Editing a minibinder against a histidine kinase Hpt domain

Our starting design is an 80-residue minibinder that lays two helices against a largely helical target, the phosphotransfer (Hpt) domain protein of a signal transduction histidine kinase from Rhodopirellula maiorica.

The target: MQAEQAQQTQQACDEDATDATDSRAVYDEASNHQNAPESCDETQNDQLTAWIDWDKLYTTIGNNPPLIAELFKAFAEESETLIEQIDKAITDRDADLLKSSTHTLKGASMAIGATQLSECTLEIEKAAKSNQFDNVSPDHERLHQLLRNTLGETNEFLGNAAK

The starting binder: SVEESIELAIEAIKNQLKILKKYLKELKEIIENAKSPEEADEKLEKLLDKIELSLIWFLLFLAYLFDRIREEIEEEEKNQ

The two are predicted to dock like this:
């Protein structure tokens, strides 16, 4: 139900295990939306988690459902090609292909407001730039999960628009 | 229809121009407000990355839209 959940998994959920004392004092400066319990709670709202940030999408493209539909169709086509290139680049340890394909998928993901997908793609791009293929598998698996979920949301929109 | 698809492509171009105008305004603010050359370089690098990502995607999307227009023209010619 909450449409903008990408920030829940804030990348910096490090254990600044500086614990309650630091967090308590710093919390008082924090706006309420930075509430540590919420940001450190990894139990995702599994039901109805939005994979596309619709507020961001509407800010960029406006309320134009036909244009959004074409955007989502284009994204679905390009992401199929890109994920195959990413899979092959990881298998072959091809840093140049991995950099270019993740760079393009990052841009495509940002354009449709798929913030979590874009952030995951960025992590794989960083691994490609540093030639770190041995640690990429968790992000690679997560990328597939995020893409599948994002495409599910785009397909749901496309199915409703066709009615 | 072909006309509707052309108008969607025009809208996509208009949106990209708005995005680019926003980035040019950010560029101006970085140049005017940076407190040091190092701060300016860091902010410019991030801004150029955003512009590049936006343009890469825009070109792919525009190519998609033109392919749709071409397909619709061919379809209308066959139905005449």
């Amino acid at each position: 139900m909450q449409a903008e959940q990408a920030q829940q998994t804030q990348q910096a959920c490090d254990e600044d295990a500086t614990d309650a004392t630091d967090s308590r004092a710093v919390y008082d400066e924090a706006s309420n939306h930075q509430n540590a319990p919420e940001s450190c709670d990894e139990t995702q709202n599994d039901q109805l988690t939005a994979w596309i940030d619709w507020d961001k999408l509407y800010t960029t493209i406006g309320n134009n459902p036909p244009l959004i539909a074409e955007l989502f169709k284009a994204f679905a086509e390009e992401s199929e090609t890109l994920i195959e290139q990413i899979d092959k680049a990881i298998t072959d340890r091809d840093a140049d292909l991995l950099k270019s394909s993740t760079h393009t998928l990052k841009g495509a993901s940002m354009a449709i407001g798929a913030t979590q997908l874009s952030e995951c793609t960025l992590e794989i791009e960083k691994a490609a730039k540093s030639n770190q293929f041995d640690n990429v598998s968790p992000d690679h698996e997560r990328l597939h999960q995020l893409l599948r979920n994002t495409l599910g949301e785009t397909n749901e929109f496309l199915g409703n628009a066709a009615k | 229809s072909v006309e509707e698809s052309i108008e969607l492509a025009i809208e996509a171009i208009k949106n990209q121009l708005k995005i680019l105008k926003k980035y040019l305004k950010e560029l101006k603010e970085i140049i005017e407000n940076a407190k040091s050359p190092e701060e300016a370089d860091e902010k410019l690098e991030k801004l150029l990355d955003k512009i590049e990502l936006s343009l890469i995607w825009f070109l792919l999307f525009l190519a998609y839209l033109f392919d749709r227009i071409r397909e619709e023209i061919e379809e209308e010619e066959k139905n005449q």

The binder's first helix runs past target Thr60, Ile61, Pro66 and Leu67. Its second helix reaches from target His103 to Glu70, with binder Trp57, Phe61 and Tyr64 packing in between. Every structure and outcome here is computed, and none is measured.

We begin with A12Q, E52Q and L65I, and what this variant does to predicted binding, relative to the starting design, is reduce it sharply. Beforehand, binder Ala12 grazes target Leu67, Glu52 hydrogen-bonds to target His103, and Leu65 rests on target Glu70. Afterwards there is no reliable pose to inspect, so we cannot single out an edit. The start remains the running best.

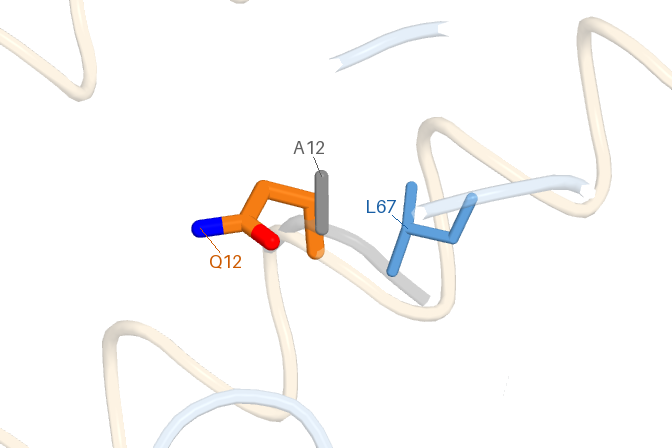
A12Q near target Leu67, laid onto the earlier pose, with the old side chain gray, the new one orange and target residues blue. Throughout, dashed lines are the polar contacts of just the one model drawn; only those that persist from model to model count as bonds in the text.

Next comes N15A with K50N and L60I, whose predicted binding is stronger than that of the running best. Binder position 15 gives up a hydrogen bond to the backbone of target Ile61 but still packs against that residue. Asn50 brushes target Met110, where lysine had no steady contact, and Ile60 sits on target Glu78 as leucine did. Alanine's preference for helices may contribute, though the credit belongs to the group. All three edits are carried forward.

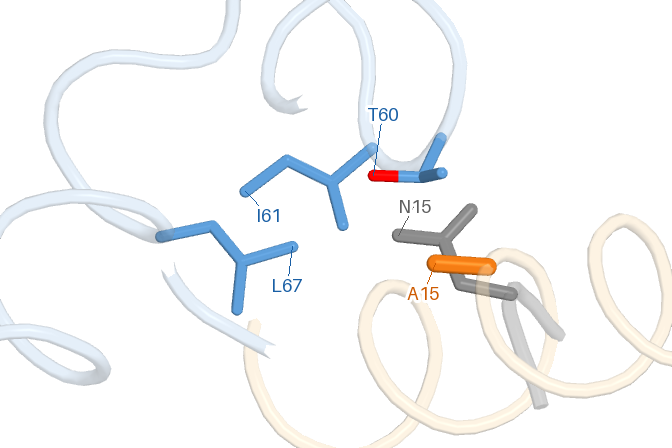
N15A with target Thr60, Ile61 and Leu67.

A quick pass on L65F: it seems binding-neutral in the prediction. The pose shifts, but the binder's new ring leans on target Glu70 just as leucine did, finding no additional partner. We keep Leu65.

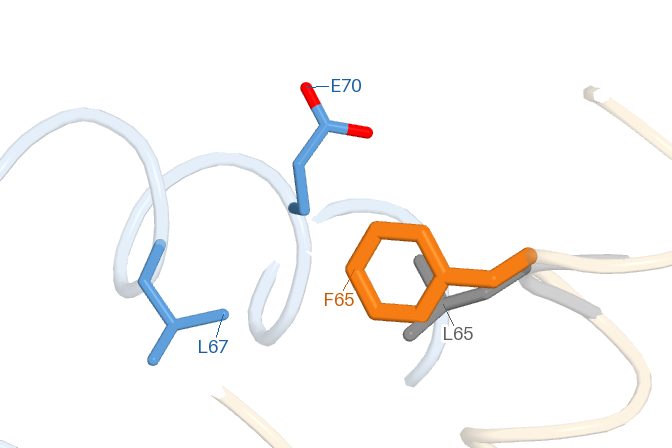
L65F with target Leu67 and Glu70, the old binder laid onto the new pose.

With L53F, I60L and F61W, the modelled interaction is badly undermined. Binder Phe53 keeps leucine's neighbours, target His103, Lys106, Gly107 and Met110, while Leu60 only skims target Glu78 and Thr104. Trp61 holds target Leu67 and Leu71 but loses Glu70 and Ala74. Binder Trp57 picks up target Gly107, yet Tyr64 loses its hydrogen bond to target Glu70. Perhaps the larger rings keep the helix from seating properly. We discard all three.

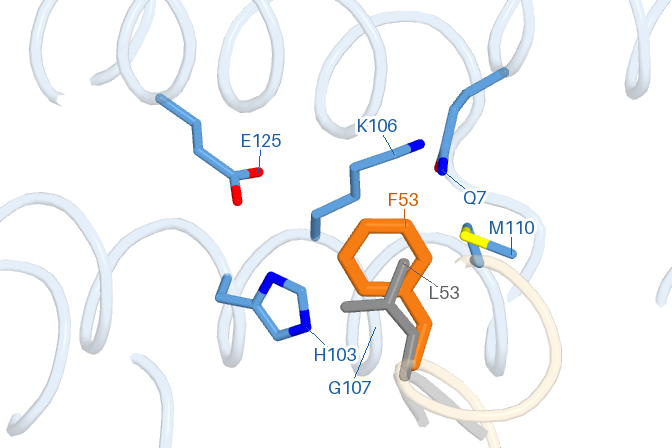
L53F with target His103, Lys106, Gly107 and Met110, the old binder laid onto the new pose.

Once K18L, F61Y and Y64M are introduced, the design is predicted to be a much weaker binder, and no trustworthy pose emerges. Binder Lys18 had only brushed target Thr59 and Thr60, but Phe61 and Tyr64 had covered the stretch from target Leu67 to Glu77. Tyrosine at 61 would bring a hydroxyl toward leucines, and methionine at 64 cannot donate the hydrogen bond to Glu70. Either could be costly, and the running best stands.

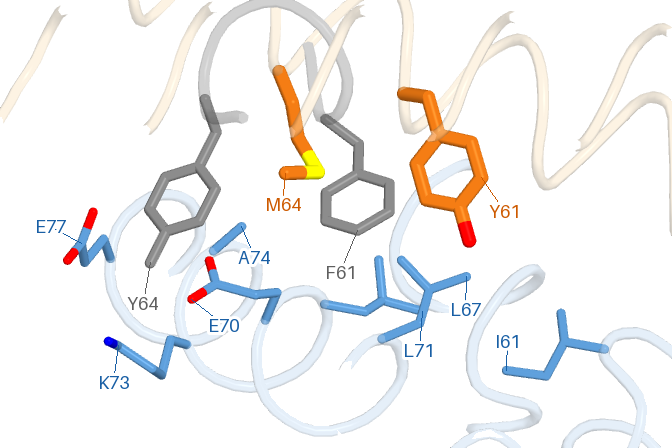
F61Y and Y64M with target Leu67, Glu70, Leu71, Lys73, Ala74 and Glu77.

Variant A12V, assessed against the target, shows a loss in predicted affinity. Binder position 12 makes only glancing contact with target Leu67 before and after, although the pose moves. The contacts don't explain the loss. Ala12 stays.

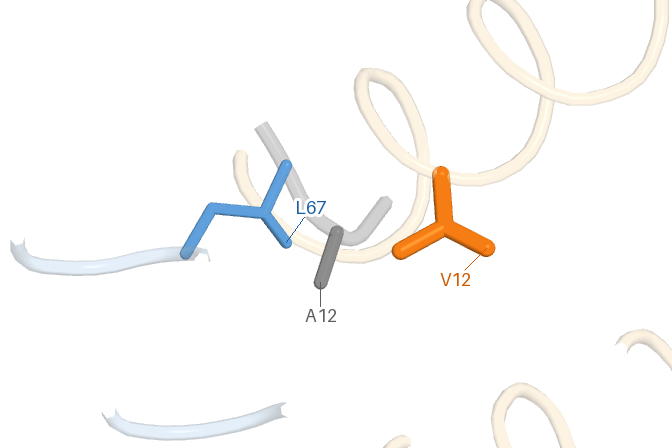
A12V beside target Leu67.

What L53A does to computed binding, relative to the running best, is improve it. The binder gives up leucine's packing on target Lys106, Gly107 and Met110, but Ala53 stays against His103 and gains a backbone hydrogen bond to it. Binder Glu52 now packs on that histidine too, and Asp49 forms a salt bridge with target Lys129, while also nearing the like-charged Glu125. Farther along, binder Tyr64 lets go of target Lys73. A small side chain plausibly lets this part of the helix settle closer, and we carry the edit forward.

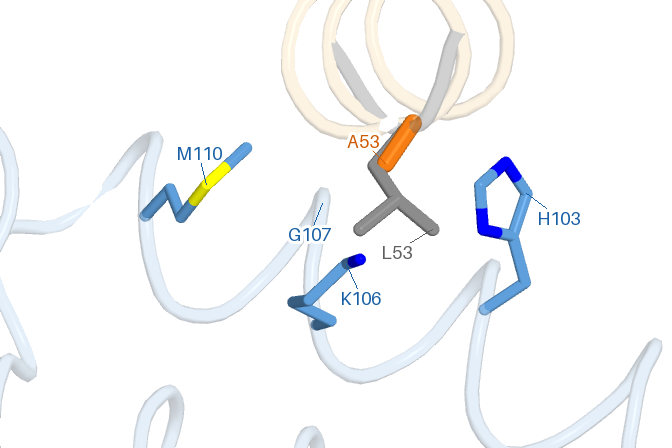
L53A with target His103, Lys106, Gly107 and Met110, the old binder laid onto the new pose.

Now take I19V, Y23F and I56D, where predicted binding is on par with the running best. Binder Val19 loosens its hold on target Thr60, and Phe23 drops a faint contact with target Met110. Asp56 skims target His103 and Thr104 as isoleucine did, so this position may be exposed enough to accept a charge. The pose shifts and binder Glu52 loses its hydrogen bond to His103, with no apparent net cost. Nothing is adopted.

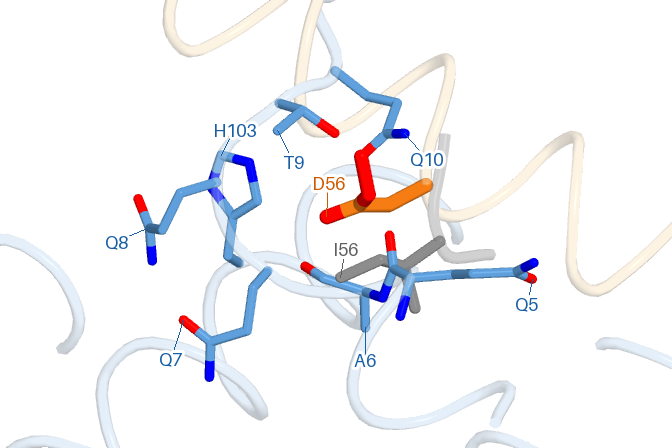
I56D with target His103 and the stretch from Gln5 to Gln10.

A quick look at W57F: by the prediction, it neither helps nor hurts binding. The binder's smaller ring loses target Ala74 and Phe75 but retains Leu71, Glu78, Gly107, Ala108 and Ala111. That suggests one six-membered ring covers enough of this mostly nonpolar patch. We stay with tryptophan.

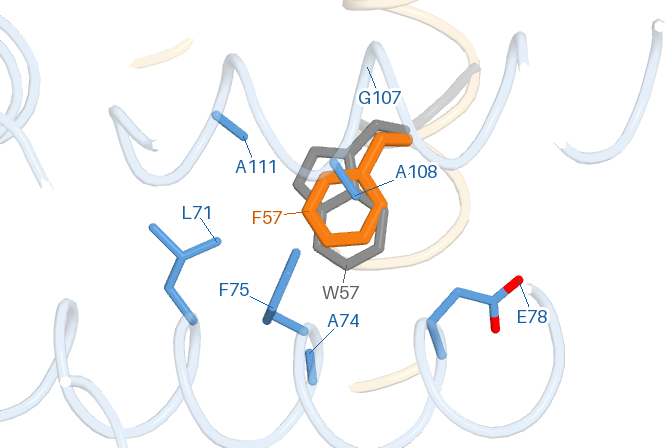
W57F with target Leu71, Ala74, Phe75, Glu78, Gly107, Ala108 and Ala111.

With K25E, the modelled interaction is essentially undisturbed. Neither side chain at binder position 25 makes steady contact with the target, which probably explains why reversing the charge matters so little. Binder Glu52 again loses its hydrogen bond to target His103. We keep the lysine.

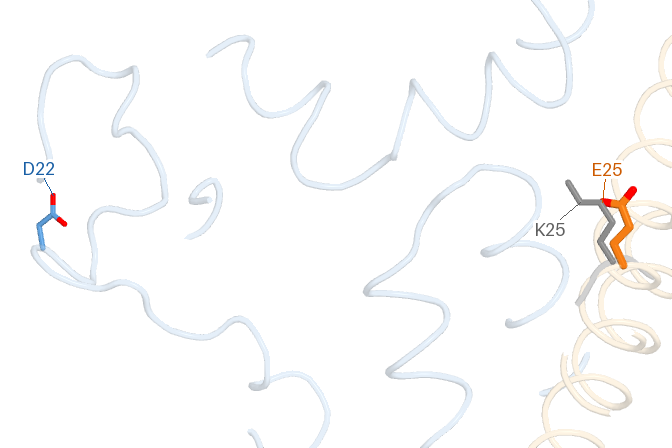
K25E with target Asp22.

Once E26Q, E29D and E52Q are in, the predicted binding is neither tighter nor weaker. Binder positions 26 and 29 stay clear of the target. Despite a shifted pose, Gln52 packs on and hydrogen-bonds to target His103 as glutamate did, so a charge seems unnecessary here. This also makes E52Q a less likely cause of the loss in our first variant, though the background differs. The running best is unchanged.

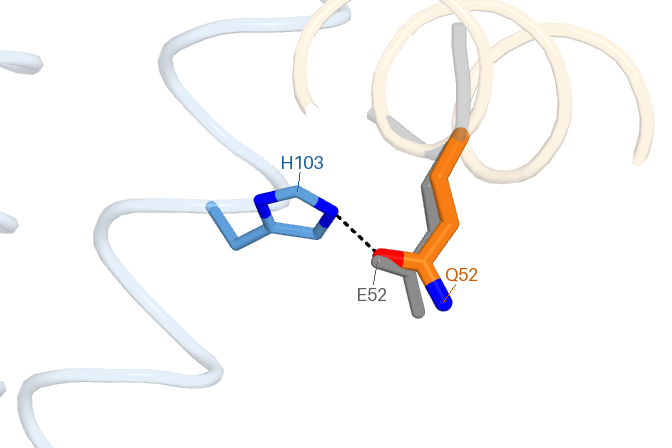
E52Q with target His103, the old binder laid onto the new pose.

The variant with E11Y, I56L and R68Y shows a large loss in predicted affinity. It does add contacts: binder Tyr11 packs on target Asn64 and Leu67, which glutamate only grazed, and hydrogen-bonds to the backbone of Ile61. Binder Ala12 closes on Leu67, and Leu56 on target Thr104. But binder Glu52 leaves target His103, and Tyr68 has no steady partner where arginine formed a salt bridge with target Glu70. That lost bridge is a reasonable suspect, though it is not tested alone. We set these edits aside.

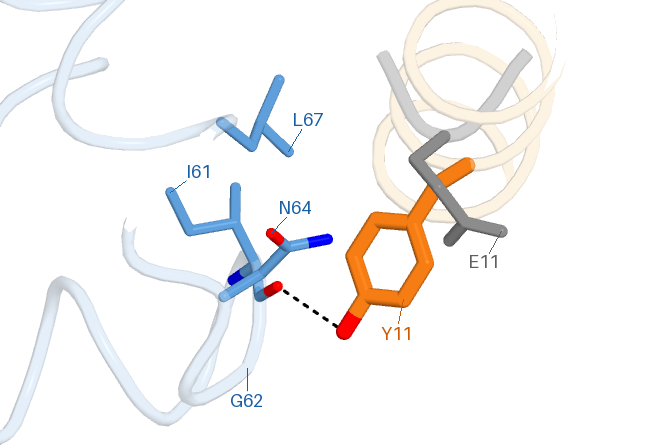
E11Y with target Ile61, Gly62, Asn64 and Leu67.

What K18E, I19L and S54N do to predicted binding is essentially nothing. Binder position 18 loses the hydrogen bond that lysine makes to the backbone of target Thr60 in the running best, and Leu19 only brushes that threonine. Asn54 keeps a light touch on target Gly107 but loses Met110. As the pose shifts, binder Ala12 packs on target Leu67, perhaps compensating. None is carried forward.

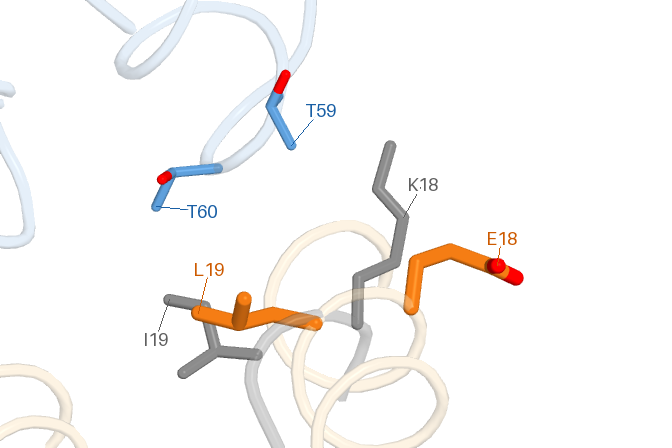
I19L and K18E with target Thr59 and Thr60.

For K46L, W57F and A63K together, computed binding is level with the running best. Binder Leu46 gains a faint contact with target Leu122, and position 63 stays off the interface. Phe57 repeats its earlier pattern, giving up target Ala74 and Phe75 and keeping the rest, which supports the idea that either aromatic suits this patch. The running best holds.

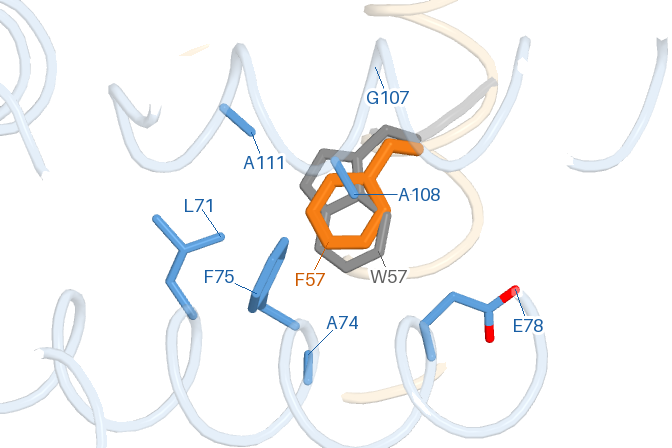
W57F with target Leu71, Ala74, Phe75, Glu78, Gly107, Ala108 and Ala111.

A quick pass on L8I, D49E and E52D: they seem neutral for predicted binding. In a shifted pose, binder Ile8 adds target Glu70 to its contacts with Pro66 and Leu67. Glu49 keeps the salt bridge to target Lys129 and stays near Glu125, but loses the bridge that aspartate also makes to Lys106. Asp52 still holds target His103. These similar side chains largely do the same jobs, and we adopt none.

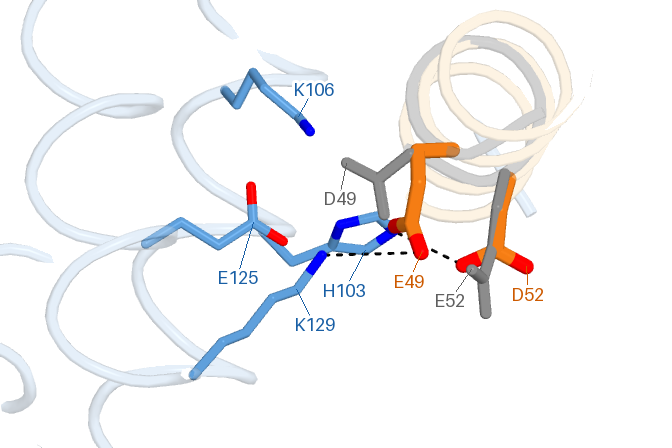
D49E and E52D with target His103, Lys106, Glu125 and Lys129.

The best design overall therefore carries N15A, K50N, L60I and L53A. Its modelled interface is confident, and it is predicted to bind far better than the start.

Its sequence: SVEESIELAIEAIKAQLKILKKYLKELKEIIENAKSPEEADEKLEKLLDNIEASLIWFLIFLAYLFDRIREEIEEEEKNQ

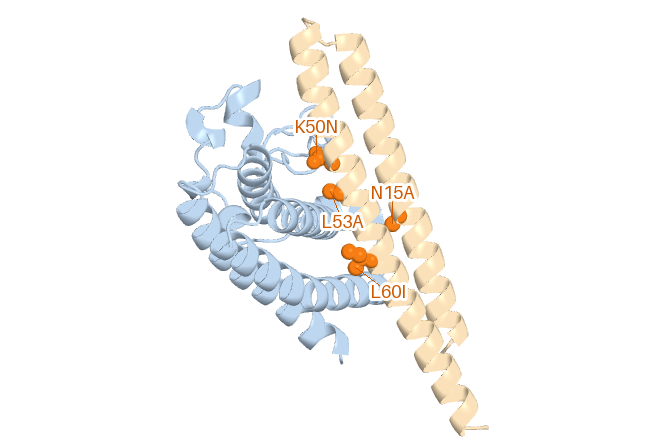
The final complex, target pale blue and binder pale orange, with side chains that differ from the start shown as orange spheres.

So what does this target want? The predictions favor an aromatic core on the binder's second helix: tryptophan or phenylalanine at 57 against target Leu71, Gly107, Ala108 and Ala111, and phenylalanine at 61 against target Leu67 and Leu71. They favor keeping binder Tyr64 and Arg68 as polar partners for target Glu70. Variants that replace 61, 64 or 68 all fare much worse, though always with other edits present.

Near target His103, the clearest preference is for alanine at binder position 53, with a hydrogen-bonding side chain at 52 and an acid at 49 facing target Lys129. On the first helix, they favor a nonpolar residue at 8 and alanine at 12, while Ala15, Asn50 and Ile60 are supported only as a set. The things to avoid, by these predictions, are extra bulk at 12, 53 and 61, and giving up the interactions with target Glu70 for more contact elsewhere.